The starting design was an antibody Fv set against a TGS domain protein from unclassified Candidatus Bathyarchaeota. All structures and binding effects described here were computed, not measured.

Target: MFKILNMIRVYTKEPGEREPSSKPFILRKDTTIMDLARQIHSDFYENFSYAKVWSKRLPFSPQKVGPAFILEDGDVVEIHTK

Starting design: VH: QVQLTESGPGLVAPSQSLSITCTVSGFSLTDYSVHWVRQPPGKGLEWLVVIYVSGITHYNSALKSRLSISKDNSKSQVFLKMNSLQTDDTAMYYCARNNVMDYWGQGTTLTVSS VL: DIELTQSPATLSVTPGDSVSLSCRASQSVFQSLHWYQQKSHESPRLLIKYALQSLSGIPSRFSGSGSGTDFTLSINSVETEDFGMYFCQQNYNFTLTFGGGTKLEIK

The two are predicted to dock like this:
């Protein structure tokens, strides 16, 4: 109960793949794109360029966003490196 | 229903410190980040600082040495402190919700004058 | 820091005119560019988020375009209530910045 209220599910998508991962990252509220990148792999963190995000809160998806974008439950993220 | 309200001292002497409070209602500080933005009279907007839900902060690099931000989730309050005030710190100070600032307070005026 | 340069600094127009306000970023912010309106003695108001997306309740005469470094806010058939300041803002990175603003005033 407490974990559901403070946790979000975020799915990842590899560039060039049609489908997001079947297994989400379980993250706290206030998690940014950069925080997610760090959890996936240090290369994503160190070589970050932008992310594509599919989100219910956005009028259309995907949006290209920067490292400070705050994630929400159900978001799908595709990280692009330099 | 979402509201942010700034409160501060109004008038402060140079070299003193500013302490201003943003009181929020209609949302929880455990769900949204809060930013501080200032606007000198007749001038543009200058972003100062953000505090995220987790308490992580980022500061305007030009002002970082003089600013600090904190919050009390249970009181629905965000606190901005600024040291070593000078006359060019005279401005309207706003708090705003989220990193796309969808709600703003009405602002509180700070005048720094001898 | 990412600098945002707004032009022109002032636009003097007659109600009914259509105008475009420019915002240019010193580096790509992709679509992380937002537009605010500030009327005299009021707080800023978010008009357009993520370059293109009007908020609910914003008149349809306002629209945004652009991506990367060049962005435009368009106002079709300016109304008297539209006069005031317009600011762009980027939240691409952790250091947020605003443009210097464009003043829209009656001719």
């Amino acid at each position: 109960m407490f974990k559901i209220l403070n946790m979000i599910r975020v799915y990842t998508k590899e560039p060039g793949e049609r489908e997001p991962s079947s297994k989400p990252f379980i993250l706290r509220k206030d998690t940014t794109i950069m925080d997610l990148a760090r959890q996936i792999h240090s290369d994503f963190y160190e070589n970050f360029s932008y992310a594509k995000v599919w989100s219910k809160r956005l009028p259309f998806s995907p949006q290209k966003v920067g490292p400070a974008f705050i994630l929400e439950d159900g978001d799908v993220v595709e990280i692009h490196t330099k | 229903q979402v509201q942010l309200t700034e409160s501060g001292p109004g008038l402060v002497a140079p070299s003193q410190s500013l302490s201003i409070t943003c009181t929020v209602s209609g949302f929880s500080l455990t769900d949204y980040s809060v930013h501080w933005v200032r606007q000198p009279p007749g001038k543009g907007l200058e972003w100062l600082v953000v505090i995220y839900v987790s308490g992580i902060t980022h500061y305007n690099s030009a002002l970082k040495s003089r600013l600090s931000i904190s919050k009390d989730n249970s009181k629905s309050q965000v606190f901005l402190k600024m040291n070593s005030l000078q006359t060019d710190d005279t401005a309207m100070y706003y708090c705003a919700r989220n990193n796309v600032m969808d709600y703003w307070g009405q602002g509180t005026t700070l005048t720094v004058s001898s | 820091d990412i600098e945002l340069t707004q032009s022109p600094a002032t636009l003097s127009v007659t109600p009914g005119d259509s105008v475009s306000l420019s915002c240019r970023a010193s580096q790509s912010v992709f679509q992380s560019l937002h537009w605010y309106q500030q009327k005299s003695h009021e707080s800023p108001r978010l008009l357009i988020k993520y370059a293109l997306q009007s908020l609910s309740g914003i008149p349809s005469r306002f629209s945004g375009s652009g991506s990367g470094t060049d962005f435009t806010l368009s106002i079709n058939s300016v109304e008297t209530e539209d006069f005031g300041m317009y600011f762009c803002q980027q939240n691409y990175n952790f250091t947020l910045t605003f443009g210097g603003g464009t003043k829209l005033e009656i001719k």

Binder residues carry H: (heavy chain) or L: (light chain), target residues have no prefix, and numbering is sequential along each chain. The heavy chain met the loop bearing K29 and D30, with H:D31 forming a salt bridge to K29. Light-chain CDR-L3 lay across V65 to A68, while CDR-L1 and CDR-L2 reached Y50, K64 and the loop around P59.

In the L:Y50L and L:F94V variant, the predicted hold on the target was far weaker. L:Y50 in CDR-L2 had rested against L58 and F69, and L:F94 in CDR-L3 against T32, M34, P67 and A68. With both rings gone, the binder could not be placed reliably, and the starting design was kept.

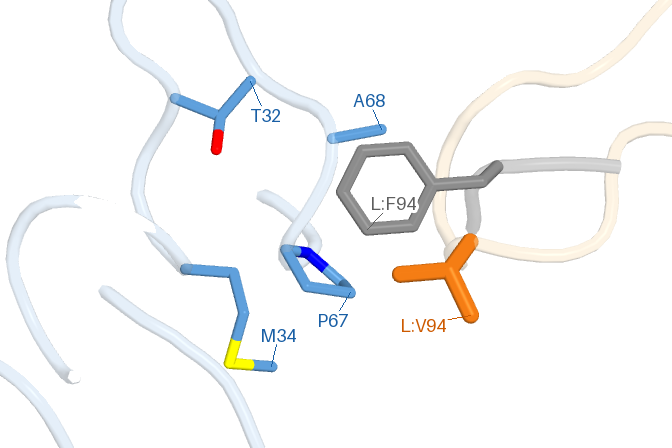
L:F94V beside target T32, M34, P67 and A68, with the old side chain gray, the new one orange and target residues blue. The close-ups each come from a single predicted structure, whose polar contacts are dashed; the discussion ignores those that don't recur across predictions.

Predicted affinity after H:Y52R and H:V53I, both in CDR-H2, stood above that of the starting design. H:Y52 had lain against D30 and I70, whereas the arginine formed a salt bridge with D30 and a hydrogen bond to its backbone. H:I53 gave up the valine's backbone hydrogen bond to D30 but extended to K29. Pairing with the acidic D30 plausibly helped, and both replacements were carried forward.

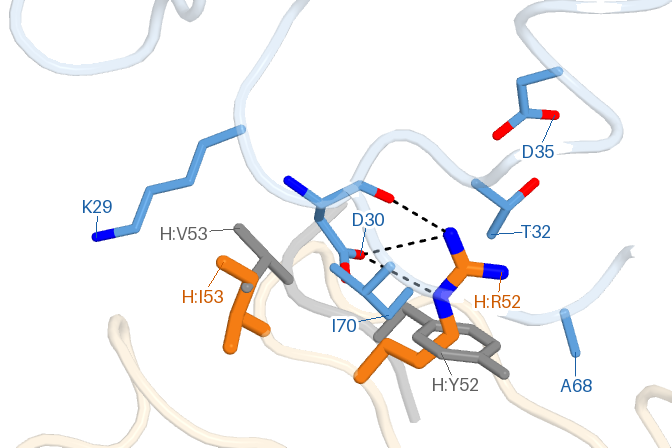
H:Y52R and H:V53I among target K29, D30, T32, D35, A68 and I70.

Introducing H:S54Y and L:Y50V tightened the modelled hold. In CDR-H2, the tyrosine traded the serine's hydrogen bonds to D30 for packing across K29 and D30, while L:V50 met Q63 instead of F69. A broad ring may suit that loop better than a small polar group, although the two effects were not separated. This variant became the best design so far.

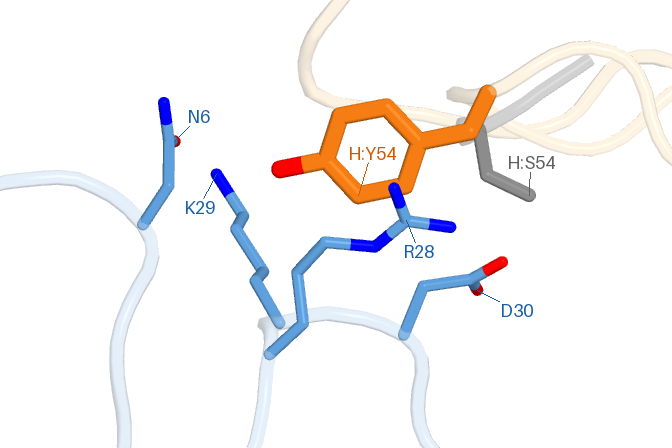
H:S54Y with target N6, R28, K29 and D30.

Versus the best design so far, H:Y54I with L:F94I was predicted to bind far worse. H:I54 only grazed R28, K29 and D30, and L:I94 kept just A68 of the phenylalanine's partners. Branched side chains apparently could not cover the same surfaces as the rings, and a new salt bridge from H:R52 to D35 did not compensate.

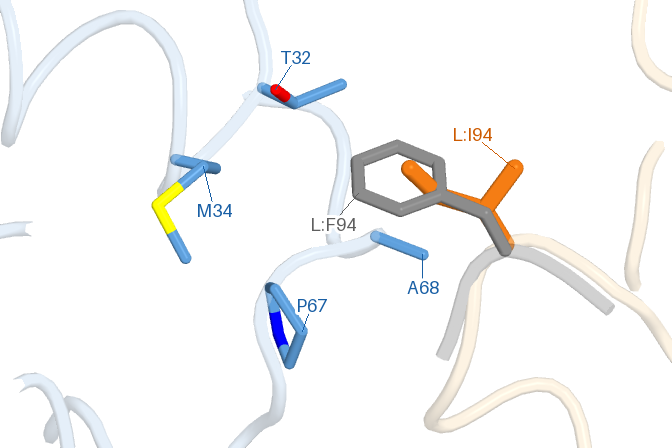
L:F94I with target T32, M34, P67 and A68.

For H:R52S with H:Y54S, the prediction was greatly impaired binding. Neither serine held on to D30, and H:S52 merely brushed D35. The binder shifted, gaining contacts with I70, Q63 and P67 but losing others, including the salt bridge from H:D31 to K29. The larger CDR-H2 side chains had probably anchored the pose.

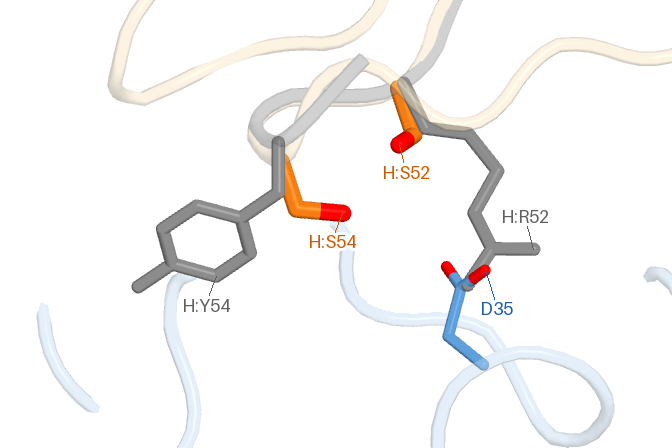
H:R52S and H:Y54S near target D35, with the earlier binder overlaid on the new pose.

With L:F30I and L:Q53G, computed binding came out weaker than for the best design so far. L:I30 in CDR-L1 still met Y50 and K64, but glycine in CDR-L2 largely gave up the glutamine's contact with P59. L:Y92 also lost V65, and L:F94 lost M34 and P67, suggesting that the disturbance spread to CDR-L3.

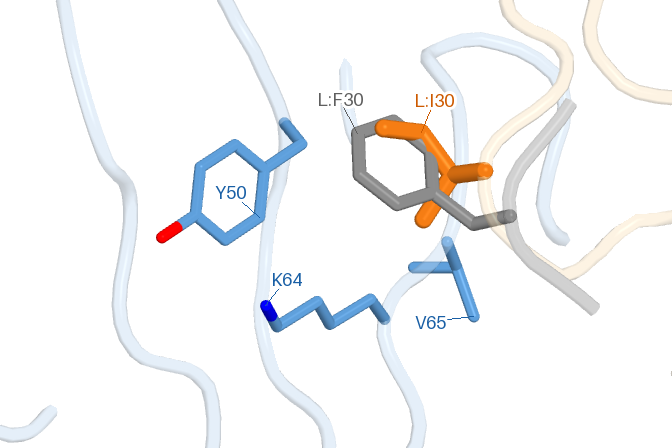
L:F30I with target Y50, K64 and V65.

In the H:Y54F and L:F30G variant, the predicted hold was essentially unchanged. H:F54 covered K29 and D30 and added R28, so the tyrosine hydroxyl appeared dispensable. L:G30 lost Y50 and most contact with K64, perhaps offset by a new backbone hydrogen bond between L:Q31 and K64 and by L:V50 reaching P59. The pair was not adopted.

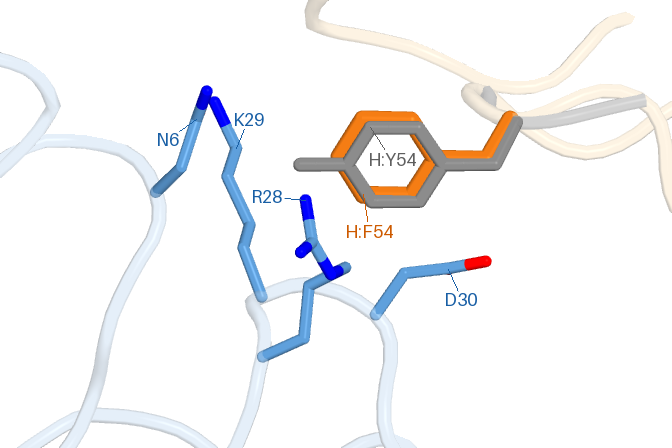
H:Y54F with target N6, R28, K29 and D30.

Predicted affinity after H:R52V and L:S32A stood far below that of the best design so far. No dependable placement emerged. L:S32 in CDR-L1 had only skimmed V65 and G66, so the likelier cause was the valine, which could supply neither the arginine's charge nor its side-chain hydrogen bond to D30.

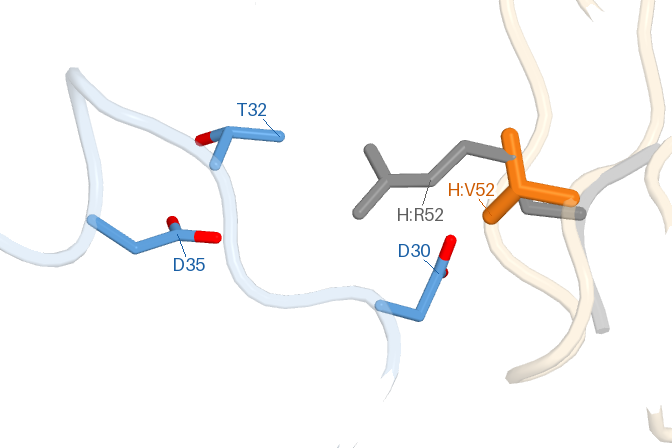
H:R52V near target D30, T32 and D35, with the variant overlaid on the earlier pose.

Introducing H:D31L and L:F30Y loosened the modelled hold. L:Y30 retained Y50 and K64 and added a hydrogen bond to S49, but the neutral leucine in CDR-H1 could not form the salt bridge to K29. The lost charge pair may have outweighed the new bond.

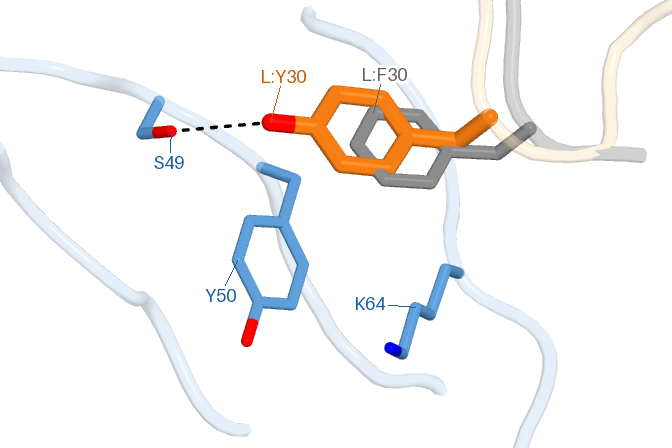
L:F30Y with target S49, Y50 and K64.

Versus the best design so far, H:D31K with H:R52I was predicted to bind far worse. The replacements removed the partners of both K29 and D30, and the binder's position became uncertain. A lysine facing K29 would also be expected to repel it.

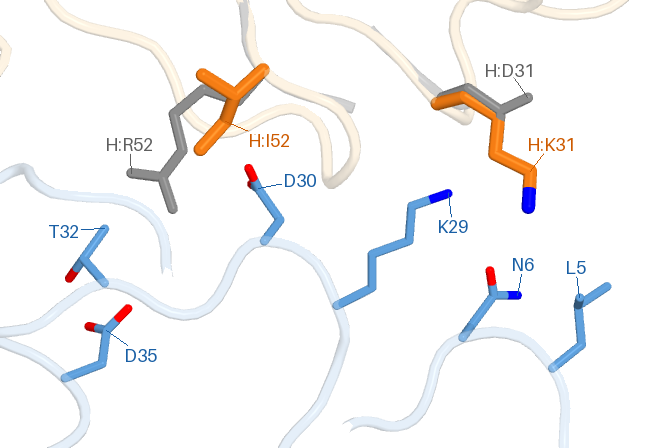
H:R52I and H:D31K near target L5, N6, K29, D30, T32 and D35, with the variant overlaid on the earlier pose.

For L:V29I with L:Y92F, the prediction was improved binding. L:F92 lost the tyrosine's hydrogen bond to the S49 backbone but kept its packing along V65, G66 and P67 and its backbone hydrogen bond with A68. Neither residue at L:29, in CDR-L1, made a lasting target contact, and L:V50 took over F60 from L:L52. These contacts did not readily explain the gain. Both replacements entered the best design so far.

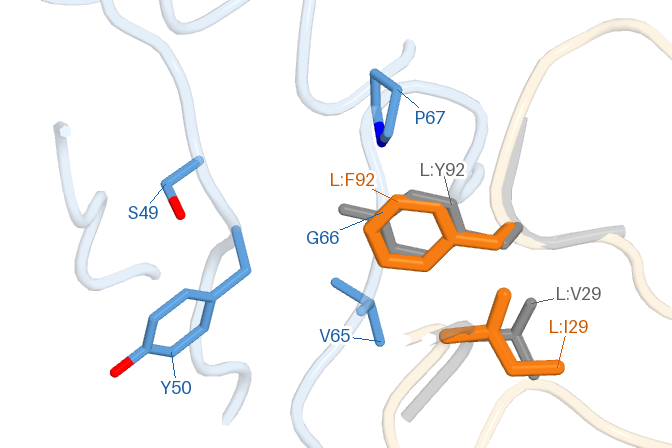
L:Y92F and L:V29I with target S49, Y50, V65, G66 and P67.

With H:D31E and L:F94M, computed binding came out weaker than for the best design so far. Glutamate kept the negative charge yet scarcely reached K29, suggesting that side-chain length mattered too. The flexible methionine retained A68 but lost T32, M34 and P67, much as isoleucine had.

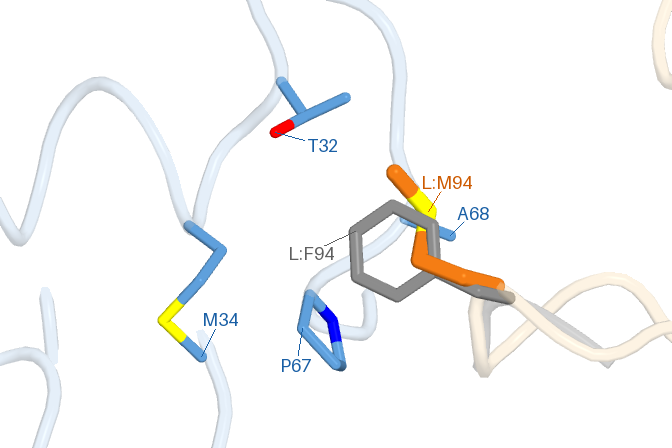
L:F94M with target T32, M34, P67 and A68.

In the H:I53Y and L:L52N variant, the predicted hold was far weaker. H:Y53 kept K29 and D30 and added hydrogen bonds to D30, while H:Y54 gained one to N6. L:N52 in CDR-L2 remained as marginal to F60 as the leucine had been, and L:V50 lost F60. The contacts left so large a drop unexplained.

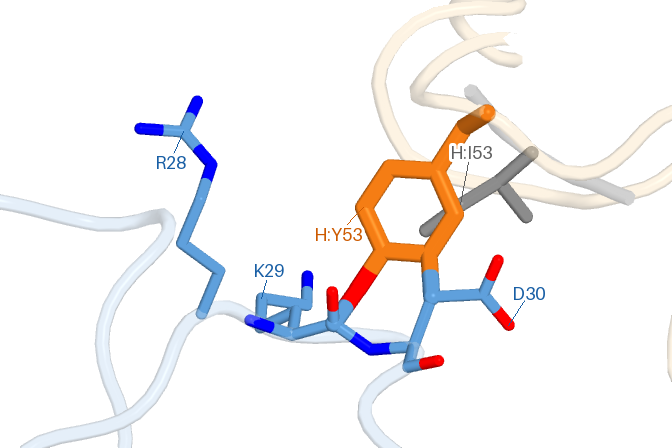
H:I53Y with target R28, K29 and D30.

Predicted affinity after H:D31F and L:L52Y stood far below that of the best design so far. L:Y52 settled against P59 and F60, and H:R52 gained a salt bridge to D35. However, H:F31 lost the salt bridge to K29, H:Y54 came off that lysine, and L:V50 lost F60. The weakened grip on K29 probably contributed.

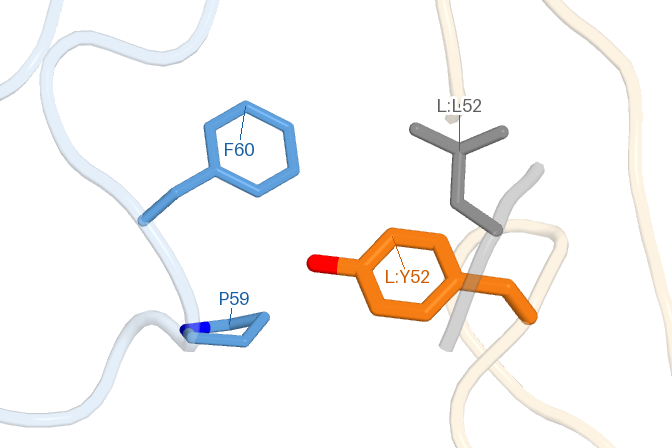
L:L52Y with target P59 and F60.

Introducing H:Y54T and L:F92Y loosened the modelled hold. The threonine hydrogen-bonded to D30 but surrendered the ring's coverage of R28 and K29. L:Y92 restored the bond to the S49 backbone, while L:F94 lost M34. Here too, added hydrogen bonds did not appear to repay lost packing.

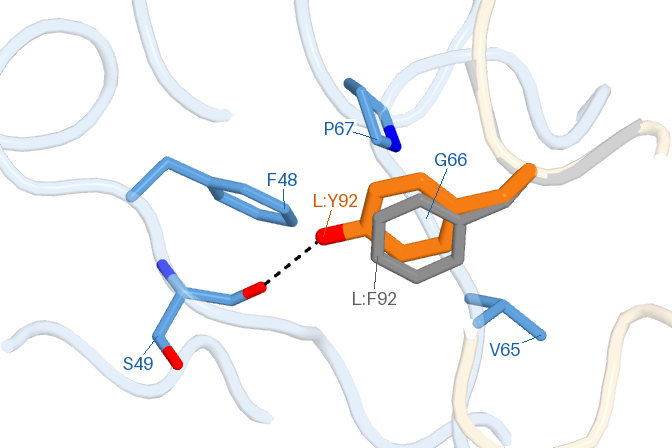
L:F92Y with target F48, S49, V65, G66 and P67.

Versus the best design so far, H:R52Y with L:Q53I was predicted to bind far worse. L:I53 preserved the contact with P59, and H:Y52 still leaned on D30, but without the salt bridge or the hydrogen bond to its backbone. This again pointed to the arginine's polar interactions rather than its bulk alone.

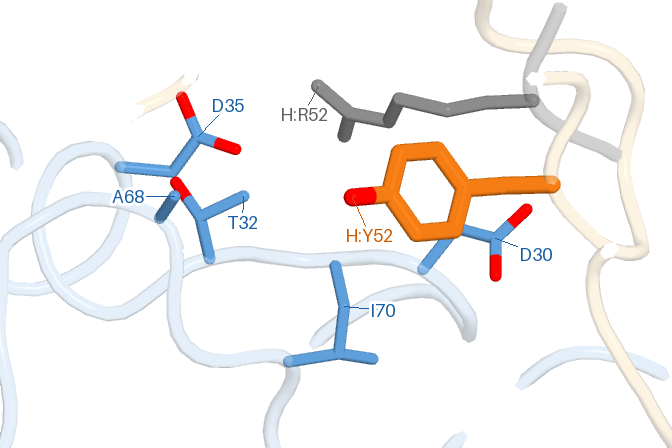
H:R52Y with target D30, T32, D35, A68 and I70.

The best design overall combined H:Y52R, H:V53I, H:S54Y, L:V29I, L:Y50V and L:Y92F. It was predicted to bind far better than the starting design, with a confidently modelled interface.

Final design: VH: QVQLTESGPGLVAPSQSLSITCTVSGFSLTDYSVHWVRQPPGKGLEWLVVIRIYGITHYNSALKSRLSISKDNSKSQVFLKMNSLQTDDTAMYYCARNNVMDYWGQGTTLTVSS VL: DIELTQSPATLSVTPGDSVSLSCRASQSIFQSLHWYQQKSHESPRLLIKVALQSLSGIPSRFSGSGSGTDFTLSINSVETEDFGMYFCQQNFNFTLTFGGGTKLEIK

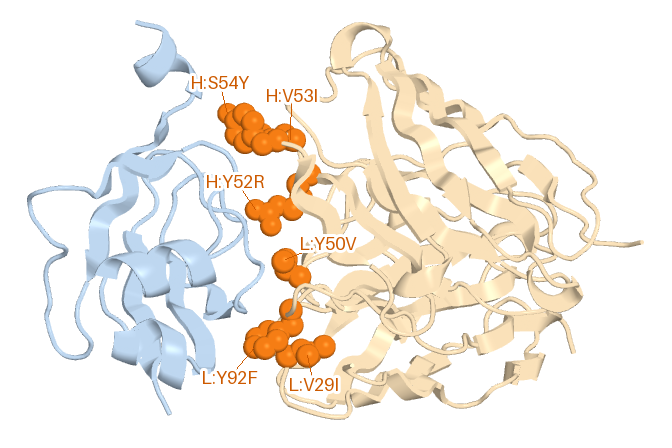
The whole final complex, with the target pale blue, the binder pale orange and the side chains that differ from the start as orange spheres.

Because replacements were always made in pairs, the preferences at single positions remain inferences. At the target's K29 and D30 loop, the predictions favored complementary charges, with aspartate at H:31 and arginine at H:52, flanked by isoleucine at H:53 and an aromatic ring at H:54. On the light chain, they favored phenylalanine at L:94 over T32, M34, P67 and A68, and phenylalanine at L:92 along V65 to P67, accompanied by isoleucine at L:29. Valine at L:50 and glutamine at L:53 suited the region around P59, while L:30 appeared more tolerant.

The predictions disfavored disturbing either salt bridge, even with a glutamate at H:31, and exchanging the rings at H:54 or L:94 for smaller or aliphatic side chains. Extra hydrogen bonds were no reliable sign of tighter predicted binding when charge pairing or packing was lost elsewhere.